The target is the SMC-Scp complex subunit ScpB from Bacteroidota.

Target sequence: MEHPHKQDHSLLSAVEALLFASDTGHTLEELVDMVNSYAEVTVKNINTENHLHLKEVTHEEMKQVLDELSLHLQERRAAIEIHCYGSRYQLLTKKAFHPILLHGLKQLAQKKLSRSALETLAIVAYNEPATKRTIESIRGVQSDYAVHKLLELELLKVIGQAEELGRPNLYAVTQRFLDQFGIESLDKLPKLELEDALLVANTSPDTQEEEDAEGAETPQE

Starting minibinder sequence: GFSEEEKEMIVEFFHIALELIFEKLLKEYLKEGKVAESQVDEARKNFLKMWEKEKPKLEARLN

Structure prediction before any mutation:
């Protein structure tokens, strides 16, 4: 009887569905909890007409499921693969398919960049070349997922590796970034003398003259 | 040209970028004693005034 094989395929597909539906991915513990919670409900609810039946899994069994799913994706030459960033597993498109995604869907990702992606992109644009350490120092949170999404969208690129310990990647913005954000070249980024805001407040009389605005200085002229 | 939604996203991007850089510098200056805690509100007001002057220039370039 193919009962065990049927259960194994159902679990693989269920985990794939959970990863596919997630925007931020899932930790191993979250996947275990979701599967086991579902298994408990179906065992207690005899009258369920749901054809998806799962057994409880251990932490190690879930890791084996993730490894097997990854192998099946590779064997099928799928356009997606499993990544683990910040202990979160996620389905992401393979690099080889980024050009067709950009060609066919080019404006979709621009319209809906998350705040996290915008912050990461901004930090790299103004601190080129930037390491992930630089990004995370300014953001105060891990940025693995945001960096990966920006690489997928070809708004960031790797231009080399730093000489510091671990030889971390050096990130830069791309021509696609410049085009999409209306910048002719990187040296044309809006530049504010931000140190003047911090120092001139104590010493410069010219700063006081700039504060005498009538309020007629609206952003919309 | 850019659509109005694209313009809003681009303006938001630059506002976020410059604010993040400014706040990082402010923290460093506080730690080094170059800015006192009592001056933080004035420094942020100065940053906002600088951004308000830059924002319409950016918007004009997007047309």

Nothing here was measured: every structure and every effect on binding is a computed prediction.

Versus the starting design, our first baseline, the I10L/W51F/P56L variant is predicted to be the weaker binder. Position 10, in the binder's first helix, meets target F181 with either side chain, while positions 51 and 56 in the second helix hardly engage the target. Binder M9 loses target F181 and binder L20 loses target I123, but no single mutation can be blamed. The baseline stays.

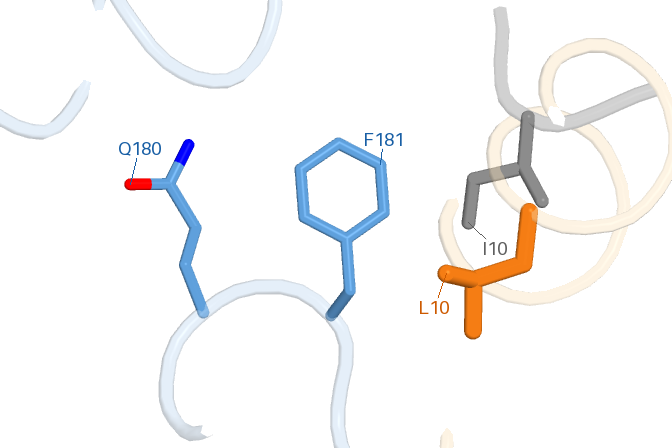
I10L beside target Q180 and F181, with the old side chain gray, the new one orange and target residues blue. Throughout, dashed lines are the polar contacts of just the one model drawn; only those that persist from model to model count as bonds in the text.

Put simply, M50Q is predicted to make this binder stick more tightly. In helix 2, methionine lies against target L192, E193 and A197. Glutamine keeps the first two and adds a hydrogen bond to the E193 backbone, a plausible source of the gain, since an amide can pair with exposed main chain. M50Q enters the baseline.

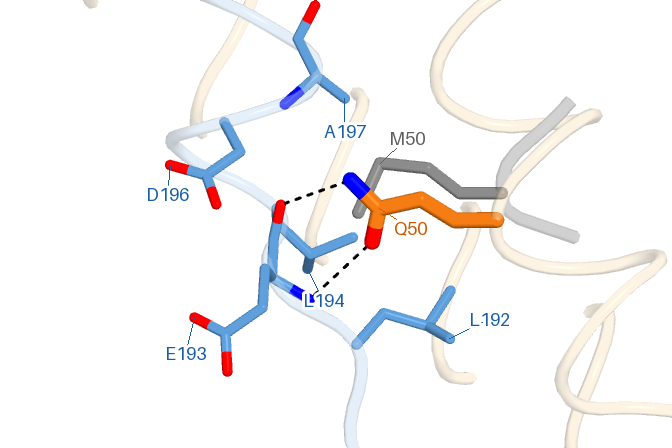
M50Q with target L192, E193 and A197.

For binding to the target, L18I/L26Y/Q50N is computed to be detrimental. Asparagine, one carbon shorter than glutamine, loses the hydrogen bond to target E193. Binder I18 keeps target L192 but gives up Y126, while position 26 still meets target L198. Either loss could matter, and the mutations are dropped.

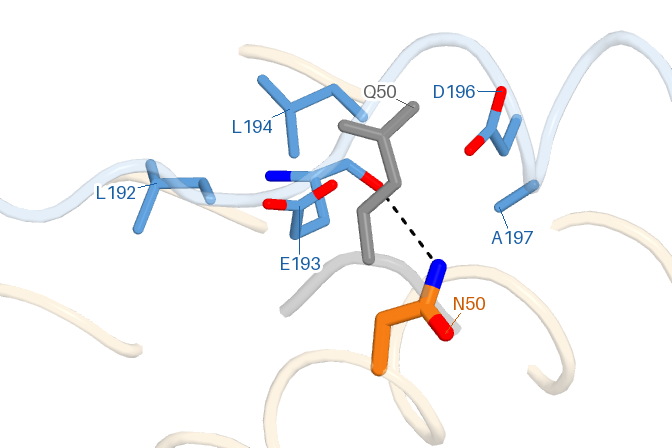
Q50N with target L192, E193 and A197.

For the I21E/K24Q/L25Q variant, predicted affinity rises relative to the baseline. All three helix 1 positions lose packing: 21 on target Y126 and L194, 24 on I138, and 25 on L198. These local changes do not explain the gain, though a new salt bridge from binder E19 to target R115 and new packing on target L113 and L118 may contribute. All three mutations carry forward.

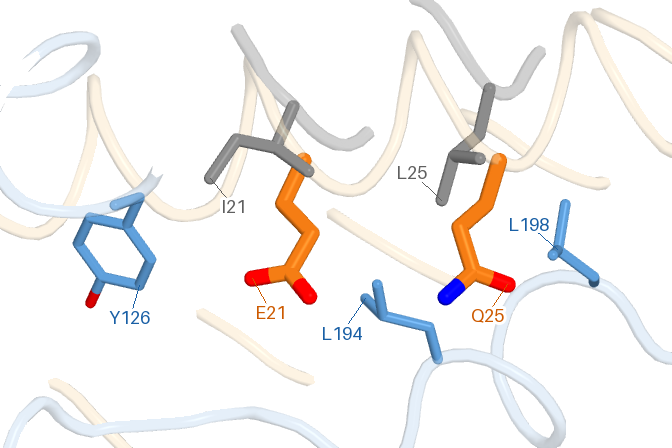
I21E and L25Q with target Y126, L194 and L198.

Versus the baseline, the E5L/I16L/L26H variant is predicted to be the weaker binder. Position 16 keeps target R115, L118 and E119, but position 5 leaves target K111 and position 26 loses its faint touch on target L198. The binder's E19 salt bridge also goes, as does its N46 hydrogen bond to the backbone of target A197. The cost may be spread out, and nothing is kept.

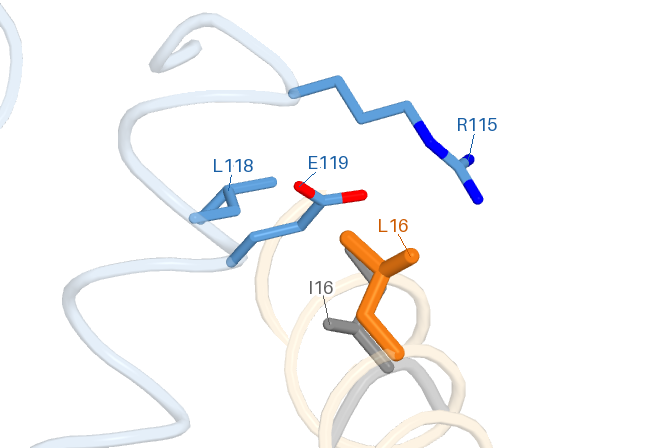
I16L with target R115, L118 and E119.

In short, Q25L/Q50L tightens the modelled binding. Where binder Q25 reaches only target L194, leucine reaches L194, E195 and L198, a sensible match for a leucine-rich surface. Position 50 trades target L192 for A197, and binder E21 now rests on target Y126 and hydrogen bonds to N127. Both leucines join the baseline, their contributions unseparated.

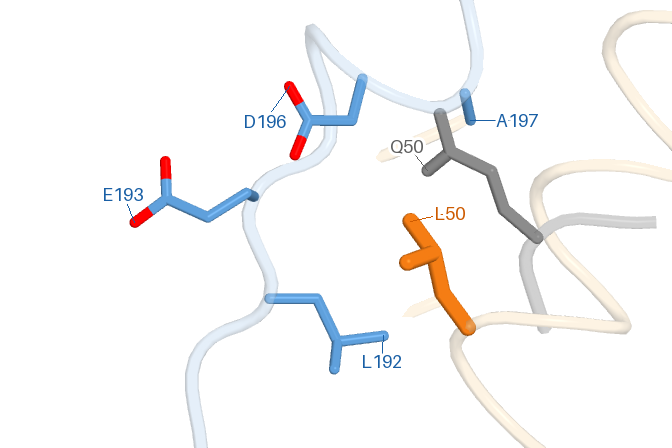
Q50L with target L192, E193 and A197.

For binding, E12Y/E37K/F47Q is predicted to be harmful. Binder Y12 keeps target L118 and adds a hydrogen bond to R115, and position 37 has no lasting contact either way. In helix 2, however, Q47 loses the phenylalanine's packing on target L194. Removing that hydrophobic ring may outweigh the new bond. The baseline holds.

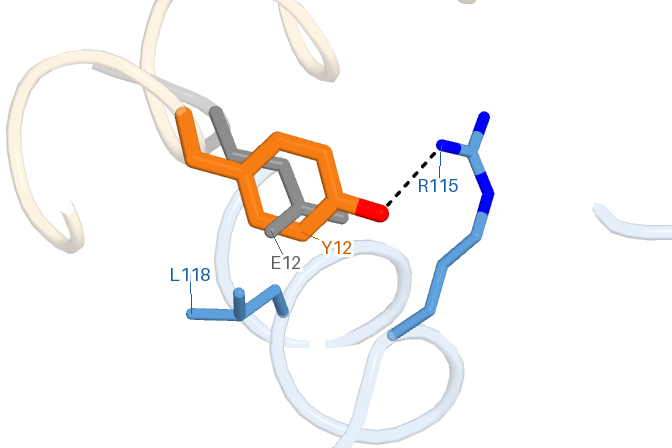
E12Y with target R115 and L118.

For the A17G/K49E/L50Q variant, computed affinity stays about level. Glycine gives up most of alanine's contact with target A122 and Y126, and position 49 remains off the interface. Binder Q50 exchanges target A197 for L192 and E193, recovering the backbone hydrogen bond. These changes may be small or may cancel, and none is adopted.

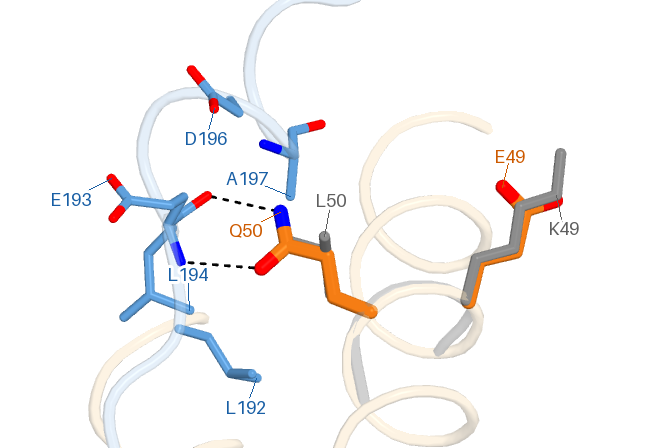
L50Q and K49E with target L192, E193 and A197.

Against the baseline, the V11I/A17G/L20F variant is expected to be the stronger binder. Position 11 makes no lasting target contact, and G17 again only grazes target A122 and Y126. At position 20 in helix 1, phenylalanine keeps leucine's contacts with target E119 and I123 and extends to I138 and R139. The broader ring is the likeliest explanation, although this variant does not isolate it. All three mutations are kept.

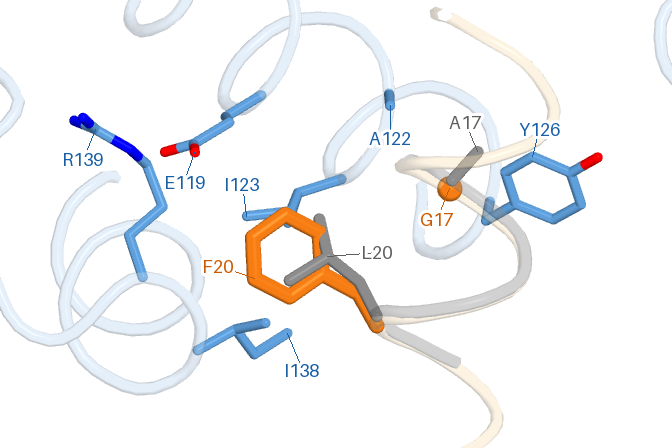
L20F and A17G with target E119, A122, I123, Y126, I138 and R139.

Put simply, L26F/R61K is expected to leave the binder sticking much as before. Phenylalanine meets target L198 as leucine does, so the extra bulk finds no new partner. Lysine at 61 loses only arginine's glancing contacts with target G182, K188 and P190. The baseline is unchanged.

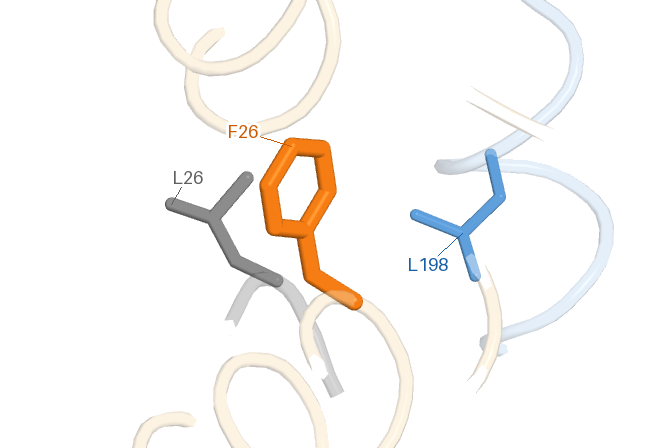
L26F with target L198.

For binding to the target, E12Y/F22L/Q24Y is modelled as detrimental. Binder F22 spans target L194, A197 and L198, whereas leucine reaches only L198. Binder Y12 replaces a salt bridge to target R115 with a hydrogen bond, and position 24 stays on target I138. Thinner hydrophobic coverage at 22 is a reasonable suspect, and the variant is set aside.

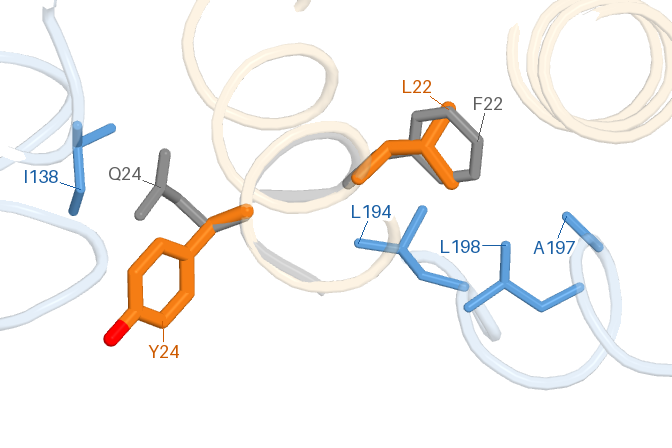
F22L and Q24Y with target I138, L194, A197 and L198, the old binder overlaid on the new pose.

For the Q39T variant, predicted affinity is essentially level with the baseline. This helix 2 residue still touches target V200 as threonine, but loses its hydrogen bond to the backbone of target A201. That bond seems to add little, perhaps because water can satisfy the loop equally well. The binder retains Q39.

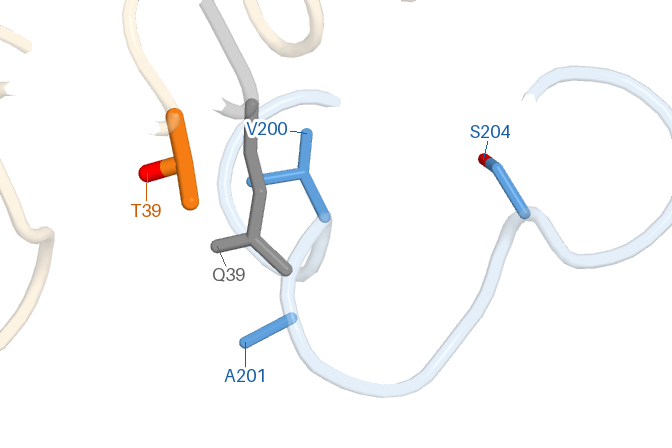
Q39T with target V200, A201 and S204.

Versus the baseline, the E12S variant is predicted to be about as good a binder. Glutamate forms a salt bridge with target R115 and leans on L118, while the short serine merely brushes R115. The charge pair therefore appears dispensable, as solvent-exposed ones often are. Binder E12 stays.

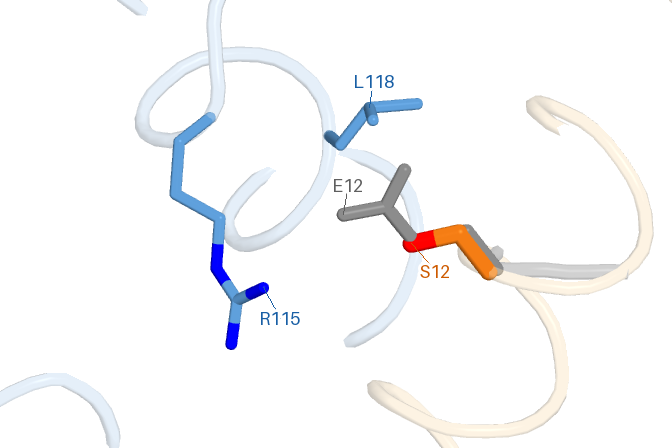
E12S with target R115 and L118.

In plain terms, F14L/L18F/V35I is predicted to loosen the binder's hold. Position 14 keeps target P190 but loses I183. Binder F18 meets the same target residues as leucine, Y126 and P190 through L192, and I35 in the binder's loop settles closer on target L198 and V200. Lost reach at 14 or crowding at 18 could be responsible. None of these carries forward.

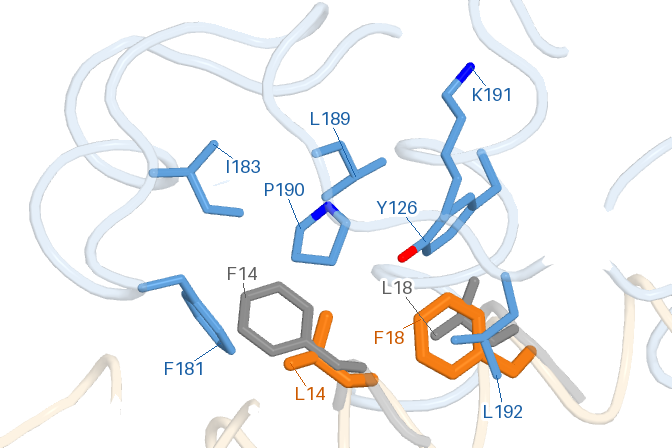
L18F and F14L with target Y126, I183, P190, K191 and L192.

For binding, F20A/Q24F/Q39A is computed to be strongly detrimental. Alanine at 20 still touches target E119 and I123 but cannot reach I138 or R139. Binder F24 lies on target S137 and I138 without rescuing the variant, and A39 loses the hydrogen bond to target A201. Since Q39T loses that bond harmlessly, suspicion falls mainly on position 20. The baseline stands.

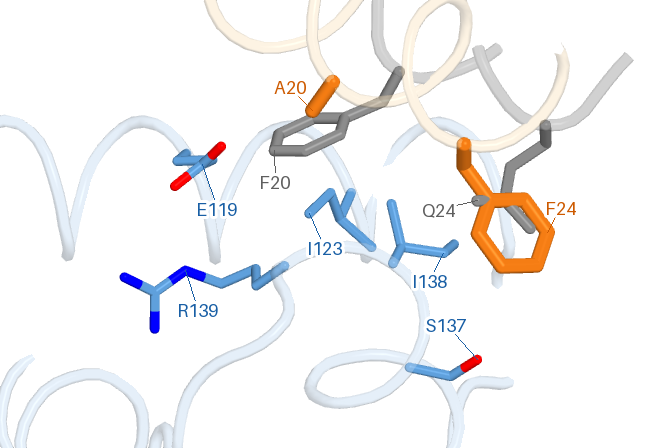
F20A and Q24F with target E119, I123, S137, I138 and R139.

For the F20V variant, expected affinity falls relative to the baseline. Valine retains target I123 but loses E119, I138 and R139. This single mutation isolates position 20 and suggests that hydrophobicity alone is insufficient: the side chain also needs the reach to span both stretches of the target. Binder F20 remains.

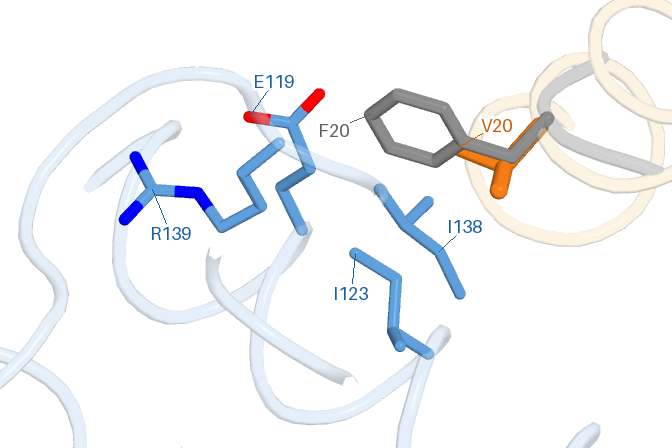
F20V with target E119, I123, I138 and R139.

Compared with the baseline, the L26Y variant is predicted to bind about as well. Tyrosine rests on target L198 just as leucine and phenylalanine do, and its hydroxyl finds no target partner. This tolerance hints that the earlier L18I/L26Y/Q50N loss comes from its other mutations, although the background differs. Binder L26 is retained.

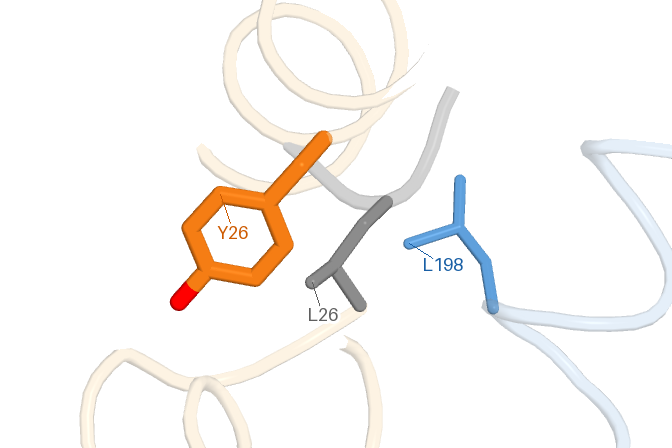
L26Y with target L198.

The best design overall is the baseline set by V11I/A17G/L20F. It differs from the start by V11I, A17G, L20F, I21E, K24Q and M50L, and is predicted to bind far better, with a confidently modelled interface.

Final sequence: GFSEEEKEMIIEFFHIGLEFEFEQLLKEYLKEGKVAESQVDEARKNFLKLWEKEKPKLEARLN

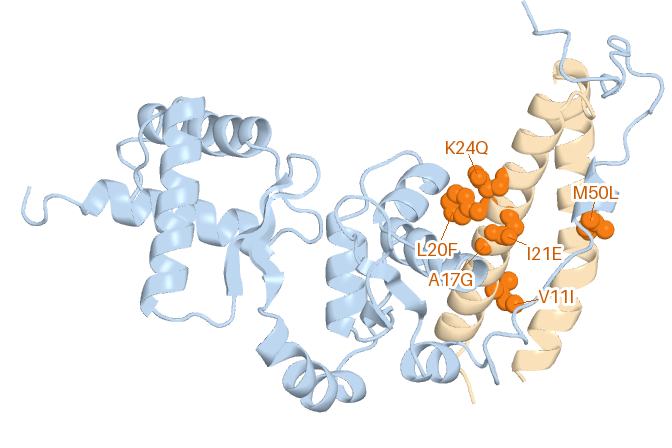
The final complex, with the target pale blue, the binder pale orange and side chains that differ from the start as orange spheres.

The predictions favor a binder whose first helix presents a long hydrophobic face. The clearest preference is for a large ring at binder position 20, bridging target E119 and I123 to I138 and R139. Binder F13, never mutated, lies among target L118, L121, A122, F177 and F181. Combined mutations give less direct support for binder F14 on target I183 and P190, binder L18 between target Y126 and L192, and binder F22, L25 and F47 around target L194 and its neighbors.

Around this core, the predictions allow more variety. Binder E21 offers a hydrogen bond to target N127, and both glutamine and leucine appear at binder position 50 in improved variants. Binder position 26 accepts leucine or an aromatic ring, while the salt bridge at 12 and the hydrogen bond at 39 look optional. The main thing to avoid is a small side chain at 20, followed, with less certainty, by replacing the binder's phenylalanines at 14, 22 or 47 with smaller or polar residues.